Interviewer: The binder covers a mostly helical surface of the CID domain of human Pcf11, along with a short loop bearing an exposed phenylalanine. It is a minibinder of 63 residues in three helices.

The target sequence is: AREDACRDYQSSLEDLTFNSKPHINMLTILAEENLPFAKEIVSLIEAQTAKAPSSEKLPVMYLMDSIVKNVGREYLTAFTKNLVATFICVFEKVDENTRKSLFKLRSTWDEIFPLKKLYALDVRVNSLD

The starting binder is: MSTQELREKVRETFKQIREAPTFEEGLKLYKELNEWLDRNFGLKYAIDDPKLEEDAVRALKAQ

How do they fit together?

Designer: Every structure and outcome here is computed, not measured. The binder's first helix lies across the target's Met26, Ile29 and Leu30, and its second surrounds target Lys21 and Pro22. The following loop reaches target Tyr62 and Asn70, and the third helix covers target Phe18. Each variant is compared with the template, meaning the best design so far.

Interviewer: Does K61R+A62S improve binding?

Designer: No, predicted binding is neither better nor worse. Both positions lie at the end of the third helix and have no lasting contact with the target before or after. The starting design remains the template.

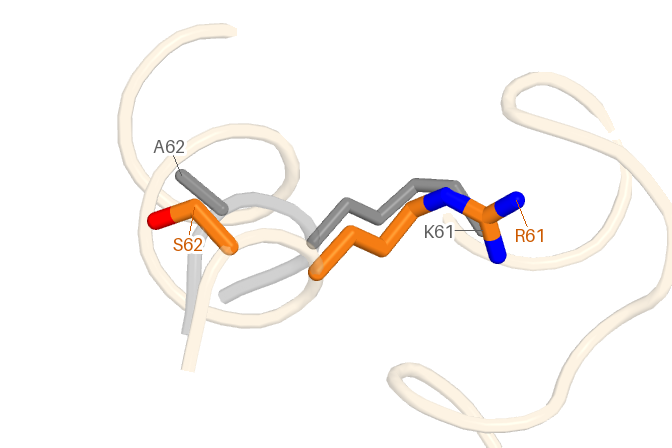
K61R+A62S is shown with old side chains in gray and new ones in orange, while target residues, blue in close-ups, are too distant to appear. These views use one predicted model apiece and draw its polar contacts as dashes; the description keeps to bonds found in a majority of the models.

Interviewer: Would you expect K44I to improve, impair or maintain binding?

Designer: It likely maintains it, so the template stays. This loop residue hydrogen-bonds to target Asn70 through its backbone, which isoleucine does too. An added contact with target Lys69 brings no predicted benefit.

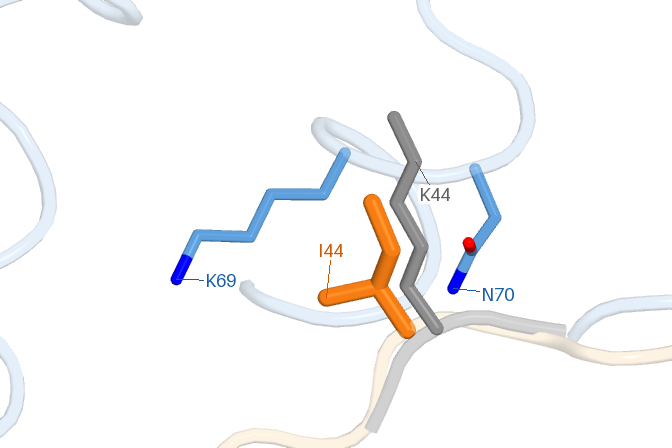
K44I is shown beside target Lys69 and Asn70.

Interviewer: Is K44F+Y45E a poorer binder than the template?

Designer: Yes, it is predicted to be far poorer and is dropped. In the binder's loop, Phe44 leans on target Thr28, Ile29 and Asn70 but loses the backbone hydrogen bond. Glu45 trades tyrosine's contacts with target Lys21 and Ile24 for backbone bonds to Ser66 and Asn70. Binder Leu43 also loses some packing, and binder Asp38 its salt bridge to target Lys21. The loop seems to settle differently, though neither change can be blamed alone.

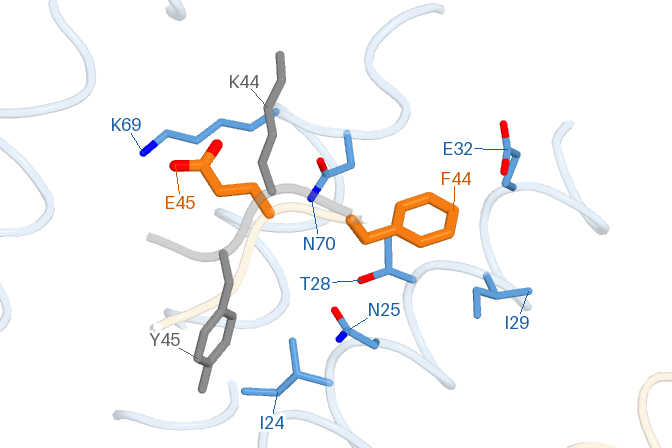
K44F+Y45E is shown among target residues including Ile24, Thr28, Ile29 and Asn70.

Interviewer: Is A59W an improvement?

Designer: No, modelled binding is about the same, and alanine stays. Either side chain meets target Phe18 from the third helix. Tryptophan offers more nonpolar surface, but contacts elsewhere are both gained and lost.

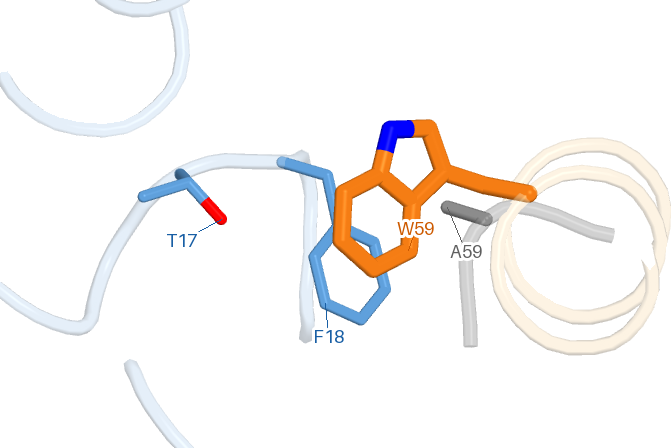
A59W is shown with target Thr17 and Phe18.

Interviewer: What is your estimate for T3A+R7K?

Designer: It is predicted to improve binding and becomes the template. In the first helix, Thr3 touches target Leu30 and hydrogen-bonds to Glu33. Alanine keeps Leu30, adds Ile29 and bonds to Glu33 through its backbone. At binder position 7, lysine keeps arginine's contact with target Met26 and exchanges Leu30 for a hydrogen bond to Ser12. The smaller residues may let the helix sit more snugly, but the credit belongs to the pair.

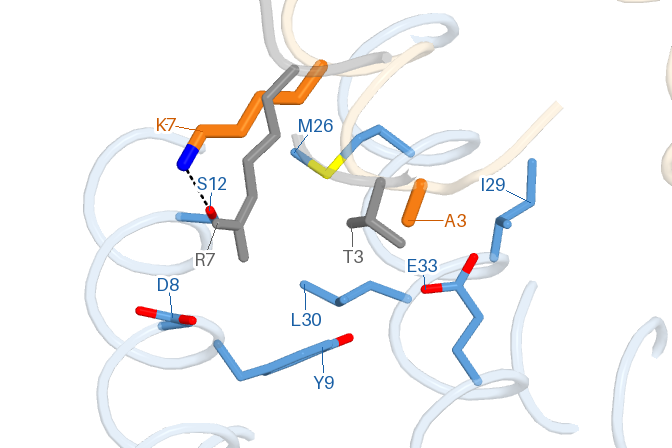
T3A+R7K is shown with target residues including Ser12, Met26, Ile29, Leu30 and Glu33.

Interviewer: Does L6A make a poorer binder?

Designer: Yes, a poorer one in the prediction, so leucine stays. Leu6, in the first helix, rests against target Met26, whereas alanine only grazes Met26 and Ile29. A methyl group is probably too small to cover this hydrophobic patch. The helix also loses its hydrogen bonds to target Ser12 and Glu33.

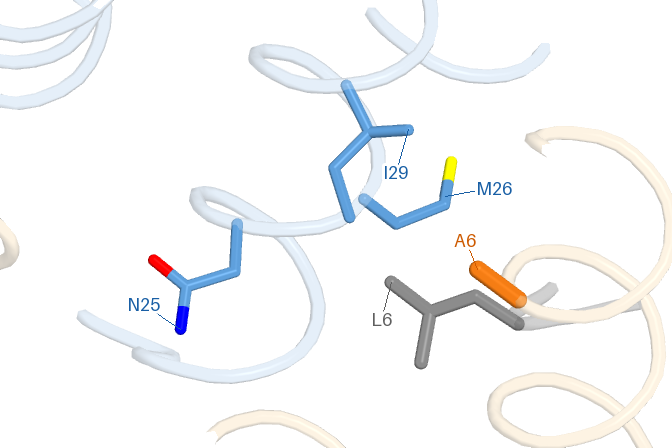
L6A is shown near target Asn25, Met26 and Ile29.

Interviewer: Does N34D+A56N improve on the template?

Designer: No, it is a large predicted regression and is set aside. In the second helix, Asp34 adds a salt bridge to the existing contact with target Lys21. In the third, Asn56 still meets target Phe18, adds Ser20 and hydrogen-bonds to the backbone of Asn19 and Lys21. However, binder Ala3 loses its hold on the target. The new polar contacts may tilt the binder, or fail to repay the cost of shedding water.

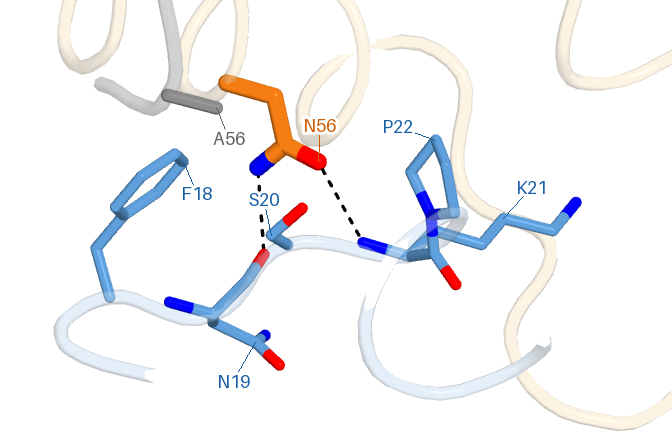
A56N is shown beside target Phe18, Asn19, Ser20, Lys21 and Pro22.

Interviewer: Is K7H+N34V likely to help, hurt or leave binding alone?

Designer: It is expected to hurt badly, and is not kept. His7 stays against target Met26 but lacks lysine's hydrogen bond to Ser12. Val34 keeps the contact with target Lys21 and adds Pro22. These contacts hardly explain so large a drop. Both variants replacing binder Asn34 fare badly, which suggests that it matters, but neither isolates it.

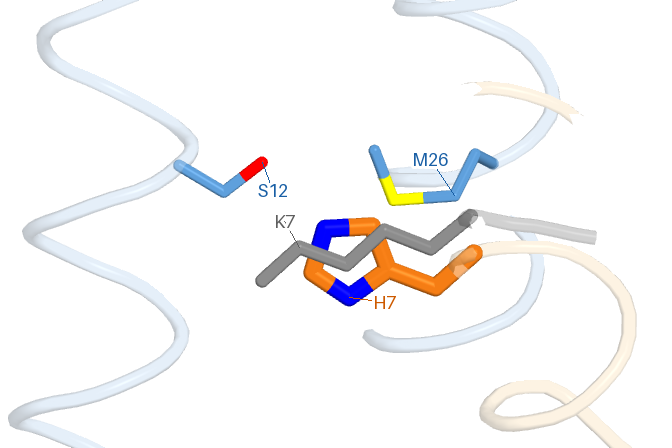
K7H is shown with target Ser12 and Met26.

Interviewer: Is F41Y poorer than the template?

Designer: No, it is computed to be equivalent, and phenylalanine stays. Either ring lies against target Ile29 from the second helix, and the hydroxyl gains no hydrogen bond to the target.

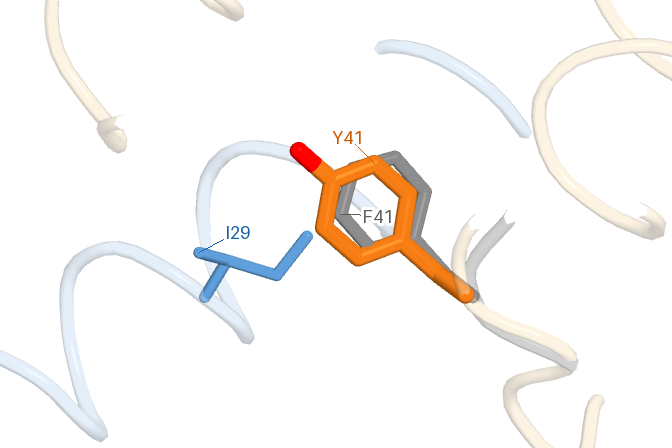
F41Y is shown next to target Ile29.

Interviewer: Does L52D represent an improvement?

Designer: Yes, a predicted improvement, and it joins the template. Leucine in the third helix rests on target Asn19, while aspartate merely brushes it, so the contacts do not explain the gain. Perhaps a charged group suits this polar setting better than a greasy one.

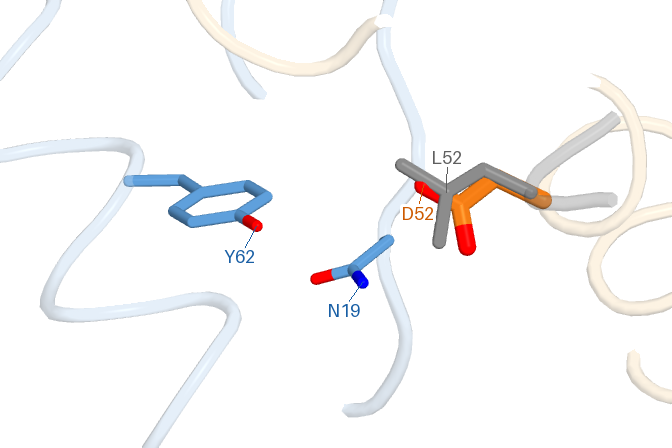
L52D is shown with target Asn19 and Tyr62.

Interviewer: How would you expect D38W to affect binding?

Designer: It likely impairs it severely, so aspartate stays. Asp38 in the second helix forms a salt bridge with target Lys21, while tryptophan finds no stable partner. The first helix also loses its hydrogen bonds to target Ser12 and Glu33. Lost charge pairing and added bulk may both contribute to the predicted drop.

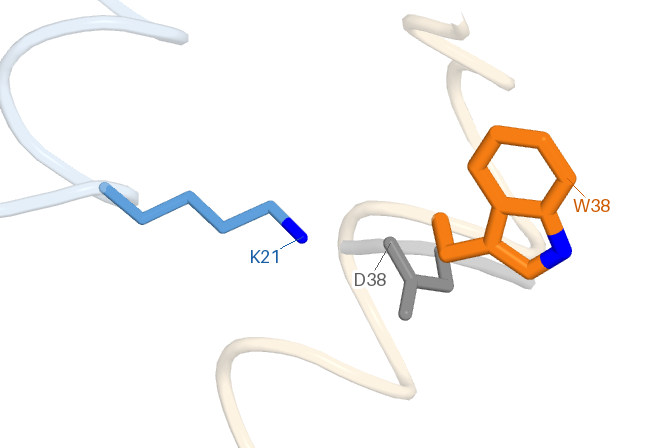
D38W is shown beside target Lys21.

Interviewer: Is Y45S a poorer binder?

Designer: No, it is predicted to be a better one, and becomes the template. Serine keeps tyrosine's contact with target Lys21 and gives up Ile24. Further along the binder's loop, Ala46 now reaches target Tyr62, and Ile47 reaches target Lys21. Removing the large ring plausibly lets these neighbours move closer.

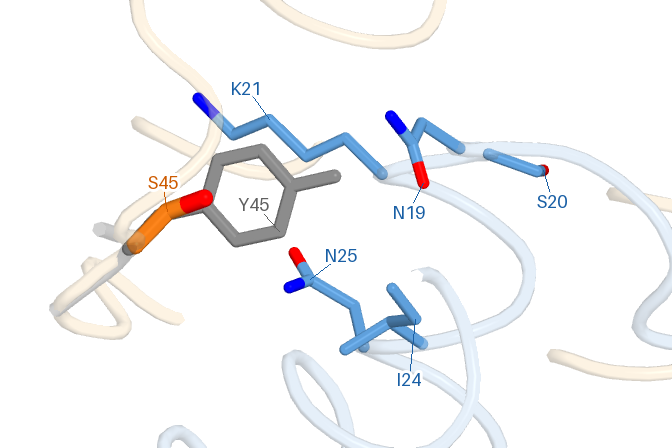
Y45S is shown among target Asn19, Ser20, Lys21, Ile24 and Asn25.

Interviewer: Does A3N+K7V improve binding?

Designer: No, the prediction is neither better nor worse, and the template holds. Asn3 touches target Leu30 and Glu33, without alanine's Ile29 contact or backbone bond. Val7 keeps target Met26 but loses the bond to Ser12 and a salt bridge that lysine makes with Asp8 in this template. Extra packing by binder Leu6 and Phe14 may compensate. Binder Asp38 also loses its salt bridge, so that loss alone probably does not explain D38W.

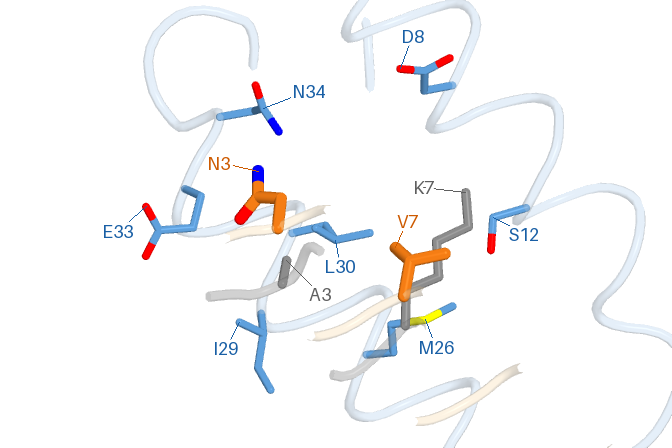
A3N+K7V is shown with target residues including Asp8, Ser12, Met26, Leu30 and Glu33.

Interviewer: What do you expect from K44E?

Designer: Binding is predicted to hold steady, and lysine stays. Like isoleucine, glutamate keeps the backbone bond to target Asn70 and adds contact with Lys69. Tolerance of a reversed charge suggests that the backbone does the work here.

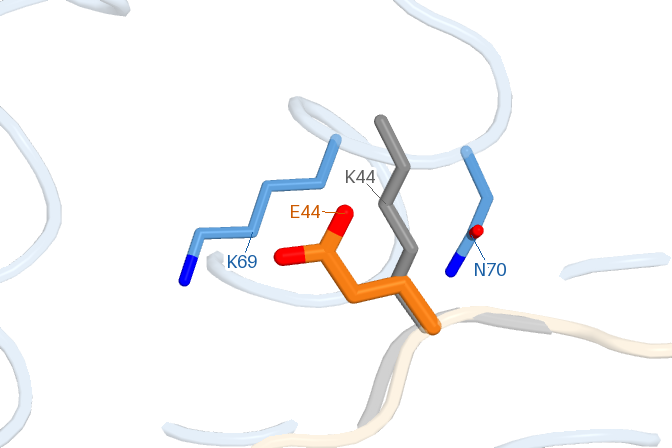
K44E is shown near target Lys69 and Asn70.

Interviewer: Does A59D bind more poorly than the template?

Designer: No, it is modelled as equivalent, and is not carried forward. Aspartate touches target Phe18 as alanine and tryptophan do. Position 59 may lie at the rim of the interface, where water can still reach a charge.

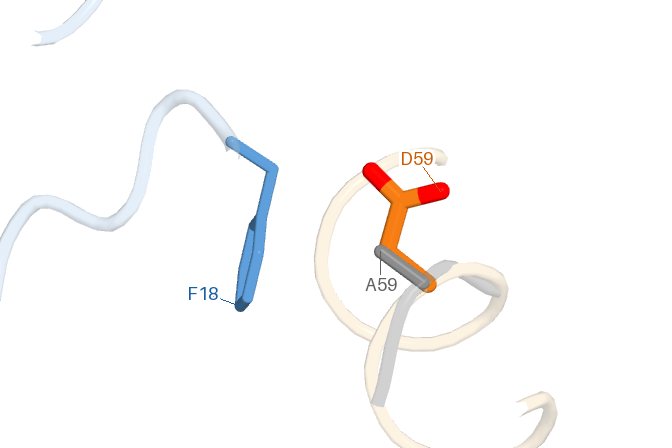
A59D is shown beside target Phe18.

Interviewer: Is L6V+K61R an improvement?

Designer: Yes, a slight predicted one, and both changes enter the template. Val6 meets target Met26 and Ile29, where leucine meets only Met26, so it seems large enough to cover the patch that alanine cannot. Position 61 remains away from the target. That makes valine the likelier cause, though no variant tests it alone.

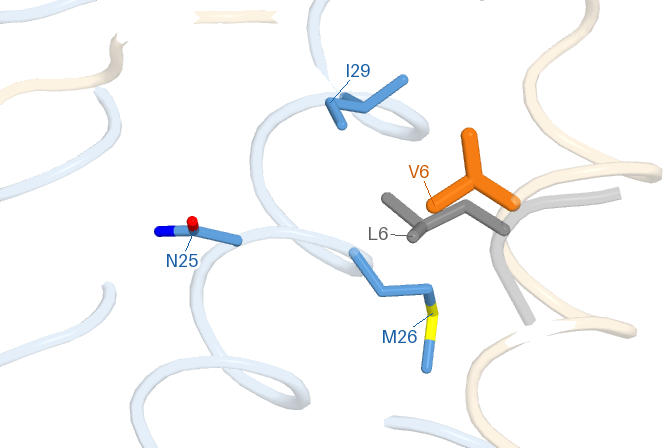
L6V is shown with target Asn25, Met26 and Ile29.

Interviewer: Would K15R+E53D improve, impair or maintain binding?

Designer: It is expected to maintain it, leaving the template as it is. These changes, in the first and third helices, preserve charge, and neither position engages the target consistently before or after.

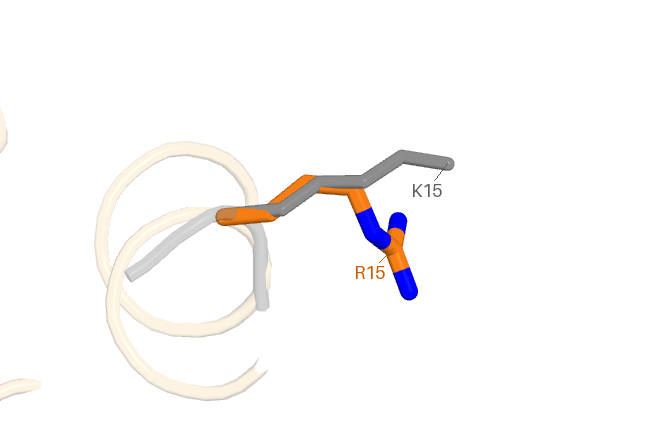
K15R is shown with no target residue close enough to draw.

Interviewer: Which design is best overall?

Designer: The one carrying T3A+L6V+R7K+Y45S+L52D+K61R. It is predicted to bind far better than the start, with a confidently modelled interface.

Its sequence is: MSAQEVKEKVRETFKQIREAPTFEEGLKLYKELNEWLDRNFGLKSAIDDPKDEEDAVRALRAQ

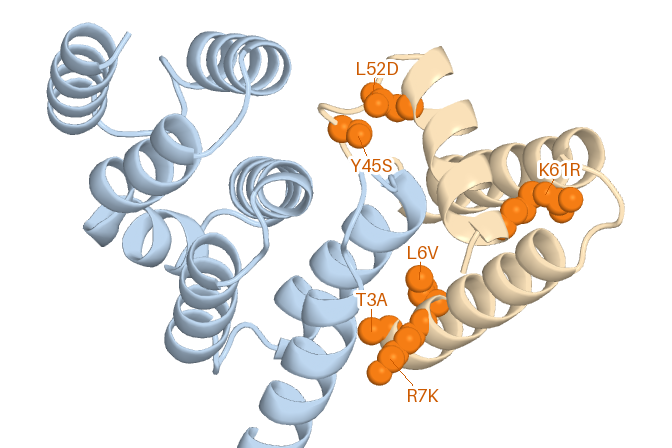
The final complex is shown with the target in pale blue, the binder in pale orange and side chains that differ from the start as orange spheres.

Interviewer: What does this target want from a binder?

Designer: The predictions favor nonpolar cover for target Met26, Ile29 and Leu30, supplied by binder Ala3, Val6, Phe41 and Leu43, with Lys7 alongside. Position 6 does best with valine or leucine, and 41 accepts phenylalanine or tyrosine. Binder Phe14, Tyr30, Leu33 and Leu37 enclose target Pro22, though no variant tests them, while binder Asn34 and an acidic Asp38 hold target Lys21. Binder Ala56, Ala59 and Leu60 cover target Phe18.

In the binder's loop, the predictions favor a backbone bond from position 44 to target Asn70 and a small serine at 45. In the best design, binder Ala46 and Ile47 meet target Tyr62, and binder Asp48 pairs with target Lys104. Aspartate is preferred to leucine at binder position 52, while 59 is tolerant. The changes to avoid are alanine at 6, tryptophan at 38, K44F+Y45E and, more tentatively, any replacement of binder Asn34.